Scientist: The target is TolA, a cell envelope integrity protein from Vibrio: MKKGLTLALIIISQSAMSSYKIDEIDRYKALYSHMIKKNISNPKCTIKIKGYKEKNSMKVYSIEAIKGSQSDCEEVLQAVVKTKEFPLPKNESISNKLLETVIYID

The starting nanobody, numbered sequentially like the target, is: QVQLVESGGGLVQPGGSLRLSCVDSRSLPNVLFTNWYRQAPGKERELVAALAKNGDTIYADSVKGRFTISRDNAKNTVYLQMRDLKPEDTAVYYCNLNRLTFGGKQPWGQGTQVTVSS

A model of the two together, with the target as the first chain:
């Protein structure tokens, strides 16, 4: 009974922690999309960014257009450069996953 | 395809200095970043410094205060000035463009070897 309950609690706790990490990653990706959209009018583009961590933010040093028209993606890529920095969460594991991430601008 | 030419590497003692050069002979348009990377044997390539088109710079924590990235537009050359070199700086150094292009990765050059050894 006690050993089985302890193992079940550990398993449930590990699953909840994984769910929290996924949710927080998605929230920050949505924040990045919102920050990028403030600098553009109408374009749709899927991009991949690479950032270098500095304190509680990352600075983008590489951007790749993955999907969208050339004109839409040109506007989005320029907006990313103008934005410069994106906030990172305190959790190091989540921050590290955000340093190379795909952002959907729709 | 564009191939950047890296030069200026060599053998240097700890505390020494080198200046690396990255020449883009084709003067390609729409460059967002010109970056320096390095790769030690058996390790993944890592960012050393980045230069955005607006002049902003990024330095890896391991090189801040010792390395300086700069550009000479007249020569289509980006420099990496390295000072106070350490054995852990030993690697092949590469430059690479990040251009406003669709789906295309710029090919890596052969790089320039930097060896810091007493």
């Amino acid at each position: 009974m006690k050993k089985g309950l302890t193992l079940a609690l550990i398993i449930i706790s590990q699953s909840a922690m994984s769910s929290y990490k996924i949710d927080e990653i998605d929230r920050y990706k949505a924040l990045y999309s919102h920050m990028i959209k403030k600098n553009i009018s109408n374009p749709k583009c899927t991009i991949k960014i690479k950032g270098y961590k500095e304190k509680n933010s990352m600075k983008v040093y590489s951007i790749e257009a993955i999907k969208g028209s050339q004109s839409d993606c040109e506007e989005v890529l320029q907006a990313v450069v103008k934005t410069k920095e994106f906030p990172l969460p305190k959790n190091e594991s989540i921050s590290n996953k955000l340093l190379e991430t795909v952002i959907y601008i729709d | 395809q564009v191939q950047l030419v890296e030069s200026g590497g060599g053998l240097v003692q700890p505390g020494g200095s080198l200046r690396l050069s990255c020449v883009d002979s084709r003067s390609l348009p729409n460059v967002l970043f010109t970056n320096w990377y390095r790769q030690a044997p058996g390790k993944e390539r890592e960012l050393v410094a980045a230069l955005a088109k607006n002049g902003d710079t990024i330095y890896a924590d391991s090189v801040k205060g010792r390395f300086t990235i700069s550009r000479d537009n007249a020569k289509n050359t980006v420099y990496l000035q390295m000072r106070d070199l350490k054995p852990e700086d030993t690697a092949v150094y590469y430059c690479n463009l990040n251009r406003l292009t669709f789906g295309g990765k710029q090919p890596w050059g052969q790089g320039t070897q930097v060896t810091v050894s007493s």

Colleague: All structures and effects on binding here come from computation, not from experiment.

Scientist: What do F33H and K105R do in the first round?

Colleague: The calculation strongly disfavors them and finds no reliable pose. Binder F33, in CDR1, lies against the target's V60 to I63 strand and helix residue V81, while binder K105 has no lasting contact. A more polar histidine may suit that largely hydrophobic patch poorly, though the edits aren't separated.

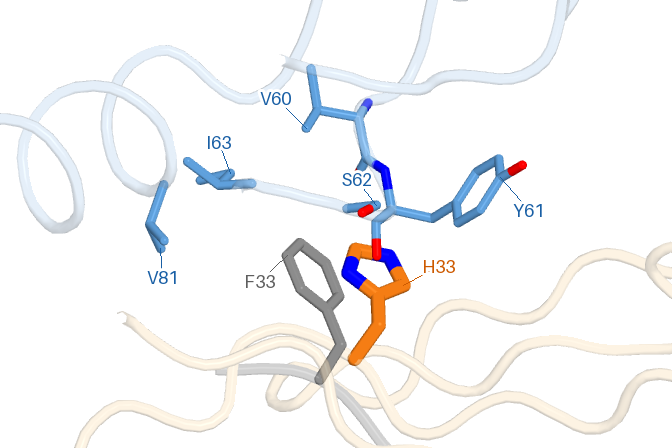
F33H beside target V60 to I63 and V81, with the old side chain gray, the new one orange and the target's residues blue. Here and below, any dashes link polar atoms that lie close in one sampled model; only those that persist from model to model count as bonds in the text.

Scientist: Back on the starting design, what about N98D with F102A?

Colleague: The modelled interaction gets much weaker, leaving no trustworthy pose. In CDR3, N98 hydrogen-bonds to the backbone of target I63, and F102 covers target A65 to G68 and C73. Aspartate lacks asparagine's side-chain donor and alanine removes the ring, so either could be responsible.

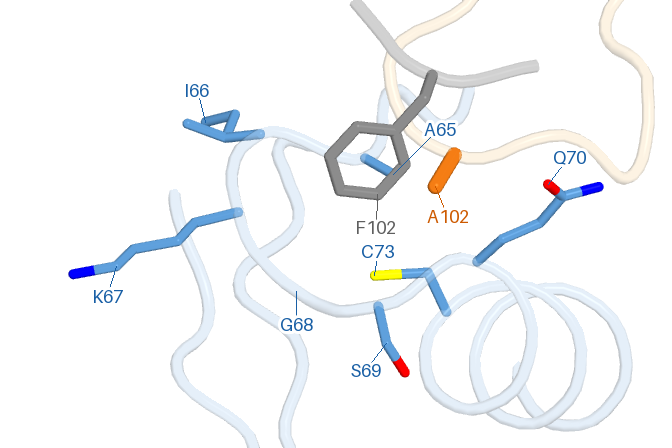
F102A with target A65 to Q70 and C73.

Scientist: And F33I with N35V, both in CDR1?

Colleague: They are computed to be highly unfavorable, and the binder's placement becomes uncertain. Binder N35 hydrogen-bonds to the backbone of target Y61, which a valine side chain cannot do. Isoleucine keeps position 33 hydrophobic, but its branched shape may fit the strand less well.

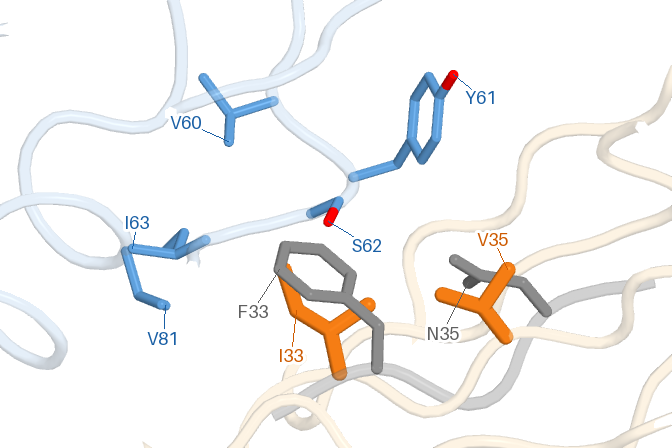
F33I and N35V near target V60 to I63 and V81.

Scientist: How do L32I and G103L fare?

Colleague: The prediction is essentially unchanged, so the starting design remains the incumbent. In CDR1, isoleucine rests against target L77 as leucine does, a conservative swap. In CDR3, G103 only grazes target A65, and leucine finds no stable partner. Binder K105 also comes near target K48, a like charge.

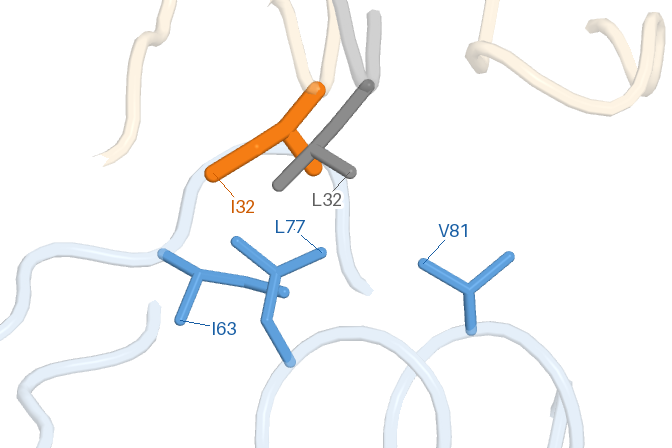
L32I with target I63, L77 and V81.

Scientist: What if the edits are L32K and D56K?

Colleague: The calculation disfavors these heavily, with no dependable pose. Binder L32 touches hydrophobic target L77, and D56 in CDR2 forms a salt bridge with target K84. The edits would put a charge against the former and turn the latter attraction into repulsion, both plausible costs.

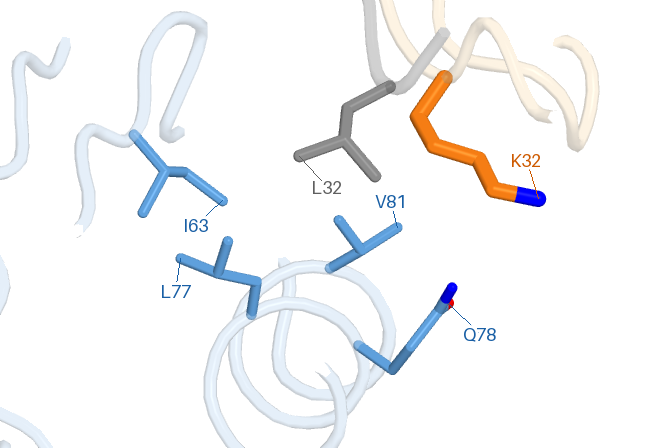
L32K, laid onto the earlier design's pose, with target I63, L77, Q78 and V81.

Scientist: This round combines F33H, D56T, N98D and L100V. What happens?

Colleague: The modelled interaction becomes far weaker, and no pose is convincing. The edits alter the binder's contacts with the target strand at 33 and 98, remove the charge facing target K84, and shorten L100, which leans on target E74 and L77. Blame can't be apportioned.

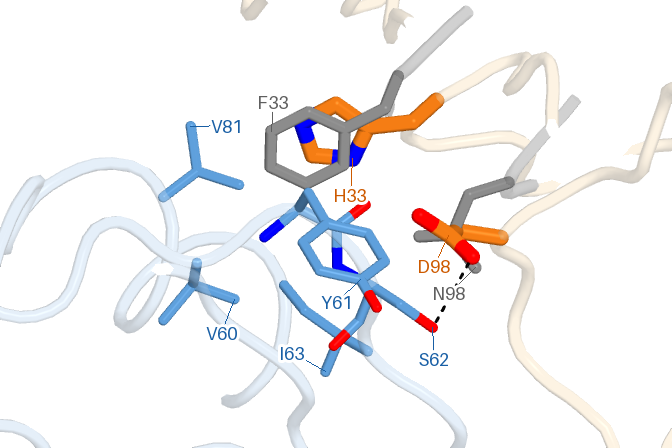
F33H and N98D beside target V60 to I63 and V81.

Scientist: What about L32W, N35W, K53S and N98Q?

Colleague: That set is strongly disfavored too, without a credible pose. Tryptophans may crowd target L77 and Y61, and glutamine lengthens the side chain that bonds to target I63, perhaps misplacing its amide. Binder K53, in CDR2, has only a faint contact with target Q78 to lose.

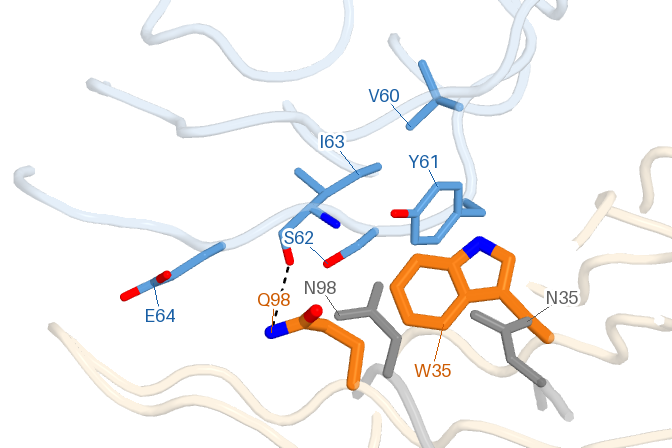
N98Q and N35W along target V60 to E64.

Scientist: And N98M with K105H?

Colleague: The pair is computed to be very unfavorable, and the pose is unresolved. Methionine cannot supply asparagine's hydrogen bond to the target I63 backbone. Since binder K105 has no regular partner, I suspect position 98 more.

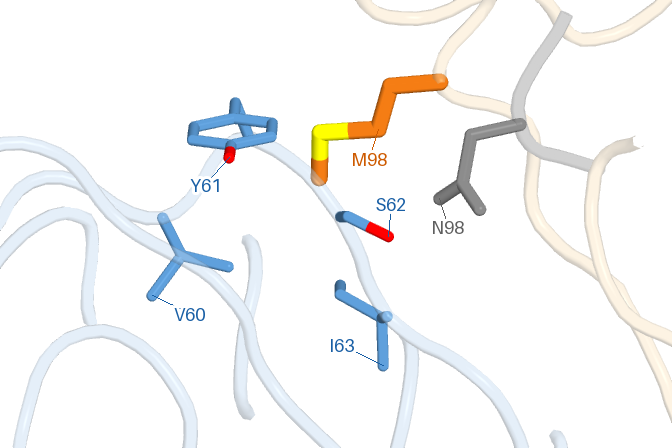
N98M next to target V60 to I63.

Scientist: What comes of L100A and F102V in CDR3?

Colleague: The modelled interaction gets stronger, making this the new incumbent. Binder A100 gives up target E74 but keeps L77. Binder V102 still meets target A65, K67 and C73, trading I66 and G68 for Q70. Both edited residues now hydrogen-bond to target Q70 through their backbones, binder G103 pairs backbone to backbone with target A65, and binder L32 reaches target V81. Together, the smaller side chains may let the loop settle closer.

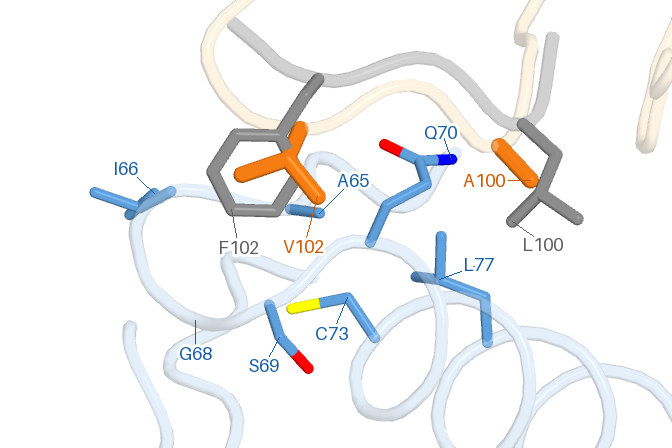
F102V and L100A with target A65, I66, G68 to Q70, C73 and L77.

Scientist: Starting from that design, how about F33K and T101D?

Colleague: The calculation disfavors them by a wide margin and yields no reliable placement. Lysine would bring a charge to the patch around target I63 and V81, which is probably costly. Binder T101 only brushes target A65, Q70 and L77, though aspartate there may contribute.

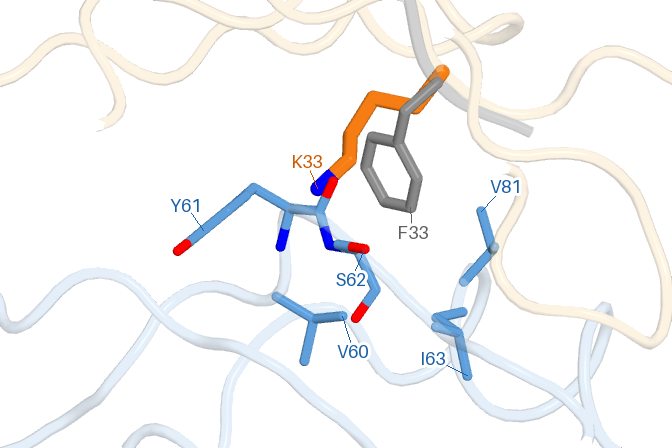
F33K, laid onto the earlier design's pose, with target V60 to I63 and V81.

Scientist: What do A100H and G103M give?

Colleague: A weaker modelled interaction. Binder H100 touches target E74 and L77, but the backbone bonds from 100 and 102 to target Q70 disappear. Binder M103 loses the backbone pairing with target A65, and V102 leaves target A65 and C73. Added bulk may be pushing the loop away.

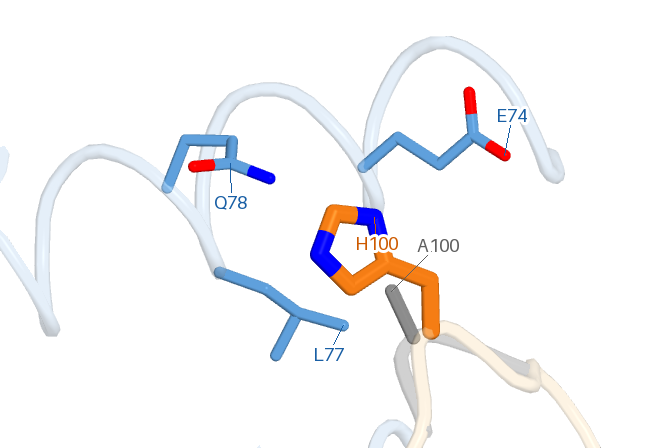
A100H facing target E74, L77 and Q78.

Scientist: And Y59I with T101K?

Colleague: The calculation is indifferent, so the incumbent stays. Binder Y59, in CDR2, just skims target Y52 and E54, and isoleucine drops those contacts. Lysine at 101 keeps threonine's light contacts. The salt bridge from framework K64 to target E54 goes too, suggesting it is dispensable here.

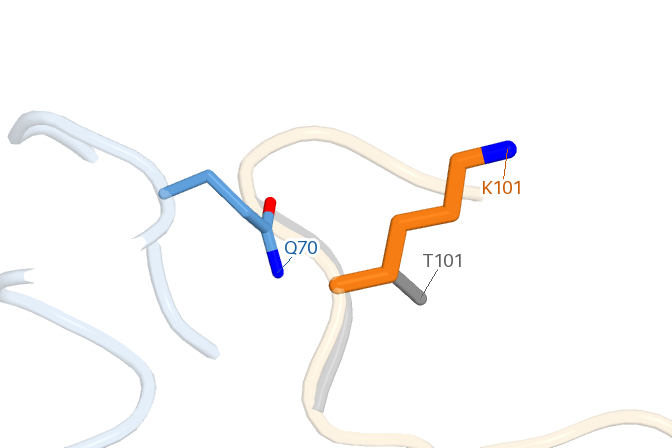
T101K near target Q70.

Scientist: How does a round with F33I, N98M, A100L and T101M turn out?

Colleague: It is computed to be sharply unfavorable, with no believable pose. It reshapes the binder residue lying across the target strand, removes the side-chain bond to target I63, and restores bulk at 100. F33I and N98M have each appeared in a large setback already, but never alone.

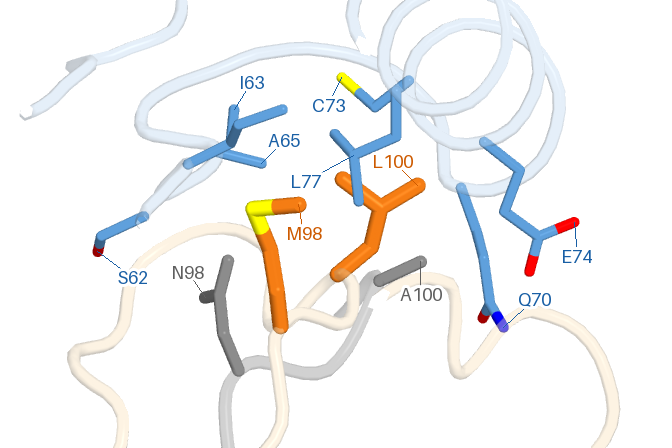
A100L and N98M with target S62, I63, A65, Q70, C73, E74 and L77.

Scientist: What about A52S and N54D in CDR2?

Colleague: The calculation favors them, and they join the incumbent. Binder position 52 has no lasting contact either way, and 54 shifts its slight contact from target K84 to V81. The gains are next door: binder K53 hydrogen-bonds to target Q78 and rests on V81, while binder D56 nestles against target K84. The loop may sit better, and extra negative charge could suit that lysine, though D54 forms no salt bridge.

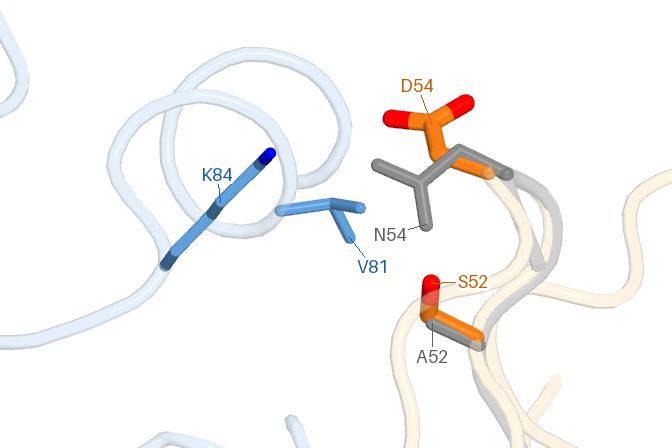
N54D and A52S with target V81 and K84.

Scientist: On that background, what do N35M and Y59F do?

Colleague: The modelled interaction weakens. Binder M35 loses the hydrogen bond to target Y61, while F59 grazes target Y52 as tyrosine does. Neighbors rearrange: binder N98, for instance, gains a bond to target S62 but loses its packing with I63. The missing bond at 35 seems the likelier cost.

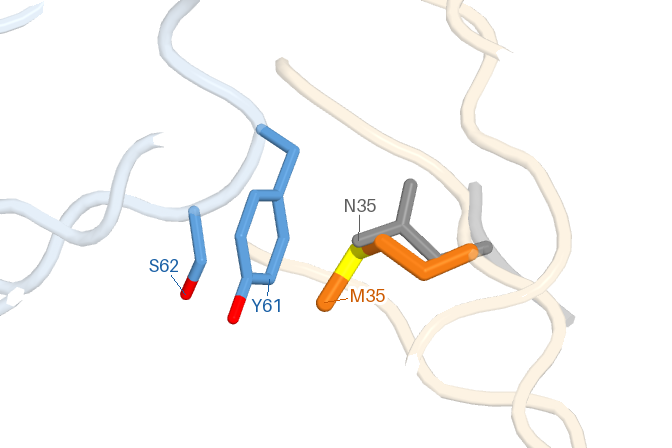
N35M beside target Y61 and S62.

Scientist: And T34K, R99I, T101V and G103N?

Colleague: These are computed to be favorable and carry forward as the incumbent. Binder positions 34 and 99 have no regular target contact before or after, V101 touches target A65 and Q70 only lightly, and N103 retains glycine's backbone pairing with target A65. Binder A100 even loses target L77. The contacts don't explain the gain.

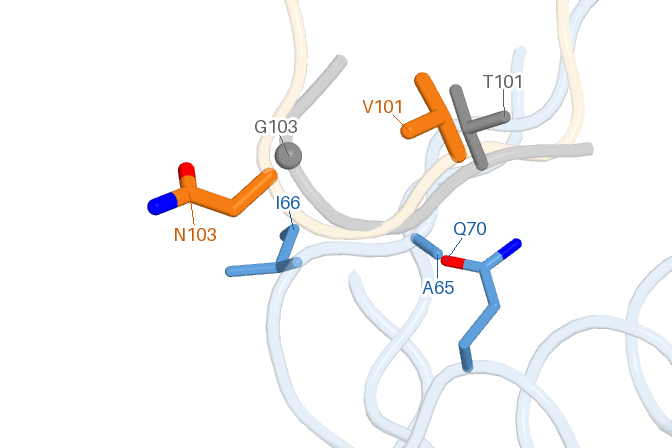
G103N and T101V with target A65, I66 and Q70.

Scientist: What happens with A100L and V101T, which restore starting residues?

Colleague: They are disfavored by the calculation. Binder L100 reaches target E74, L77 and Q78, but the backbone bonds from 100 and 102 to target Q70 vanish, as does V102's contact with target K67. Binder T101 stays marginal. As with histidine, bulk at 100 seems to buy helix contact at the expense of hydrogen bonds.

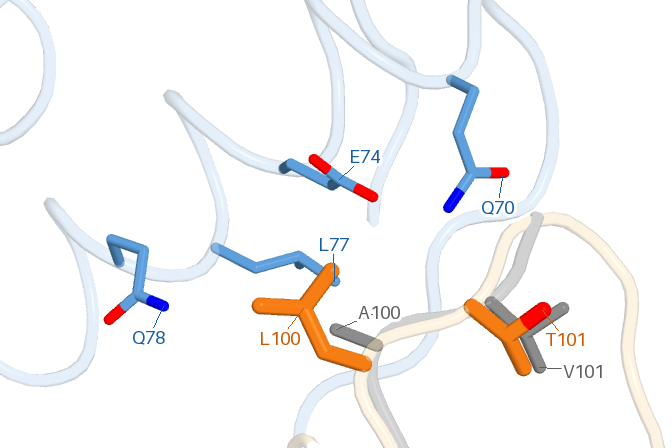
A100L and V101T with target Q70, E74, L77 and Q78.

Scientist: How about F33L and D54Y?

Colleague: The modelled interaction holds about level, so neither is kept. Binder L33 retains target Y61 to I63 and V81, losing only V60, so a ring isn't essential in this setting. Binder Y54 settles on target V81 and K82, and L32 gains target I63 and Q78, but binder K53 loses target Q78. Gains and losses may cancel.

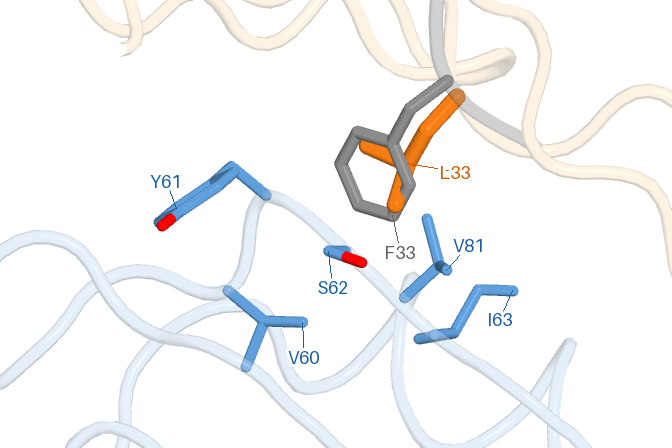
F33L against target V60 to I63 and V81.

Scientist: Which design is best overall?

Colleague: The incumbent carrying T34K, A52S, N54D, R99I, L100A, T101V, F102V and G103N. Its predicted binding is far better than the start's, with moderate confidence in the modelled interface. Its sequence is: QVQLVESGGGLVQPGGSLRLSCVDSRSLPNVLFKNWYRQAPGKERELVAALSKDGDTIYADSVKGRFTISRDNAKNTVYLQMRDLKPEDTAVYYCNLNIAVVNGKQPWGQGTQVTVSS

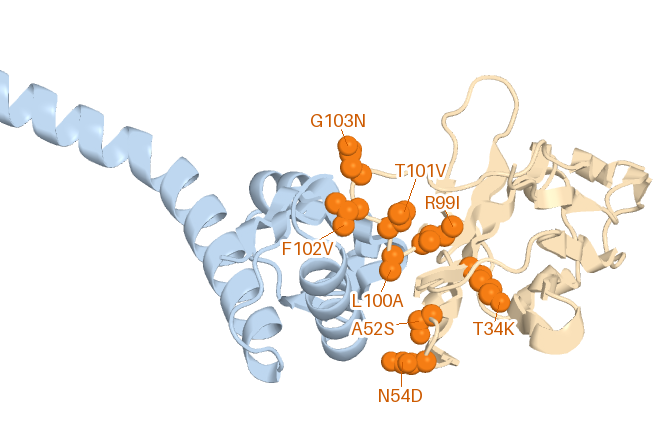
The final complex, with the target pale blue, the binder pale orange and side chains that differ from the start as orange spheres.

Scientist: So what does this target want from a binder?

Colleague: The predictions favor hydrophobic cover plus hydrogen bonds to its strand backbone. Binder F33 spans the strand and helix, and leucine there is tolerated alongside D54Y. Leucine or isoleucine at binder 32 meets target L77. Binder Y37, L47, A50 and I58 surround target Y61, with L47, I58 and A60 against target Y52, though none of those is varied. Asparagines at binder 35 and 98 bond to the backbones of target Y61 and I63, and every variant replacing either is disfavored, always alongside other edits.

In CDR3, the calculation favors alanine at 100 with valine at 102, whose backbones reach target Q70, while 103 pairs with target A65. In CDR2, it favors the arrangement with D56 facing target K84 and K53 reaching target Q78. The predictions argue against charges at binder 32 or 33, reversing the charge at 56, and bulk at 100.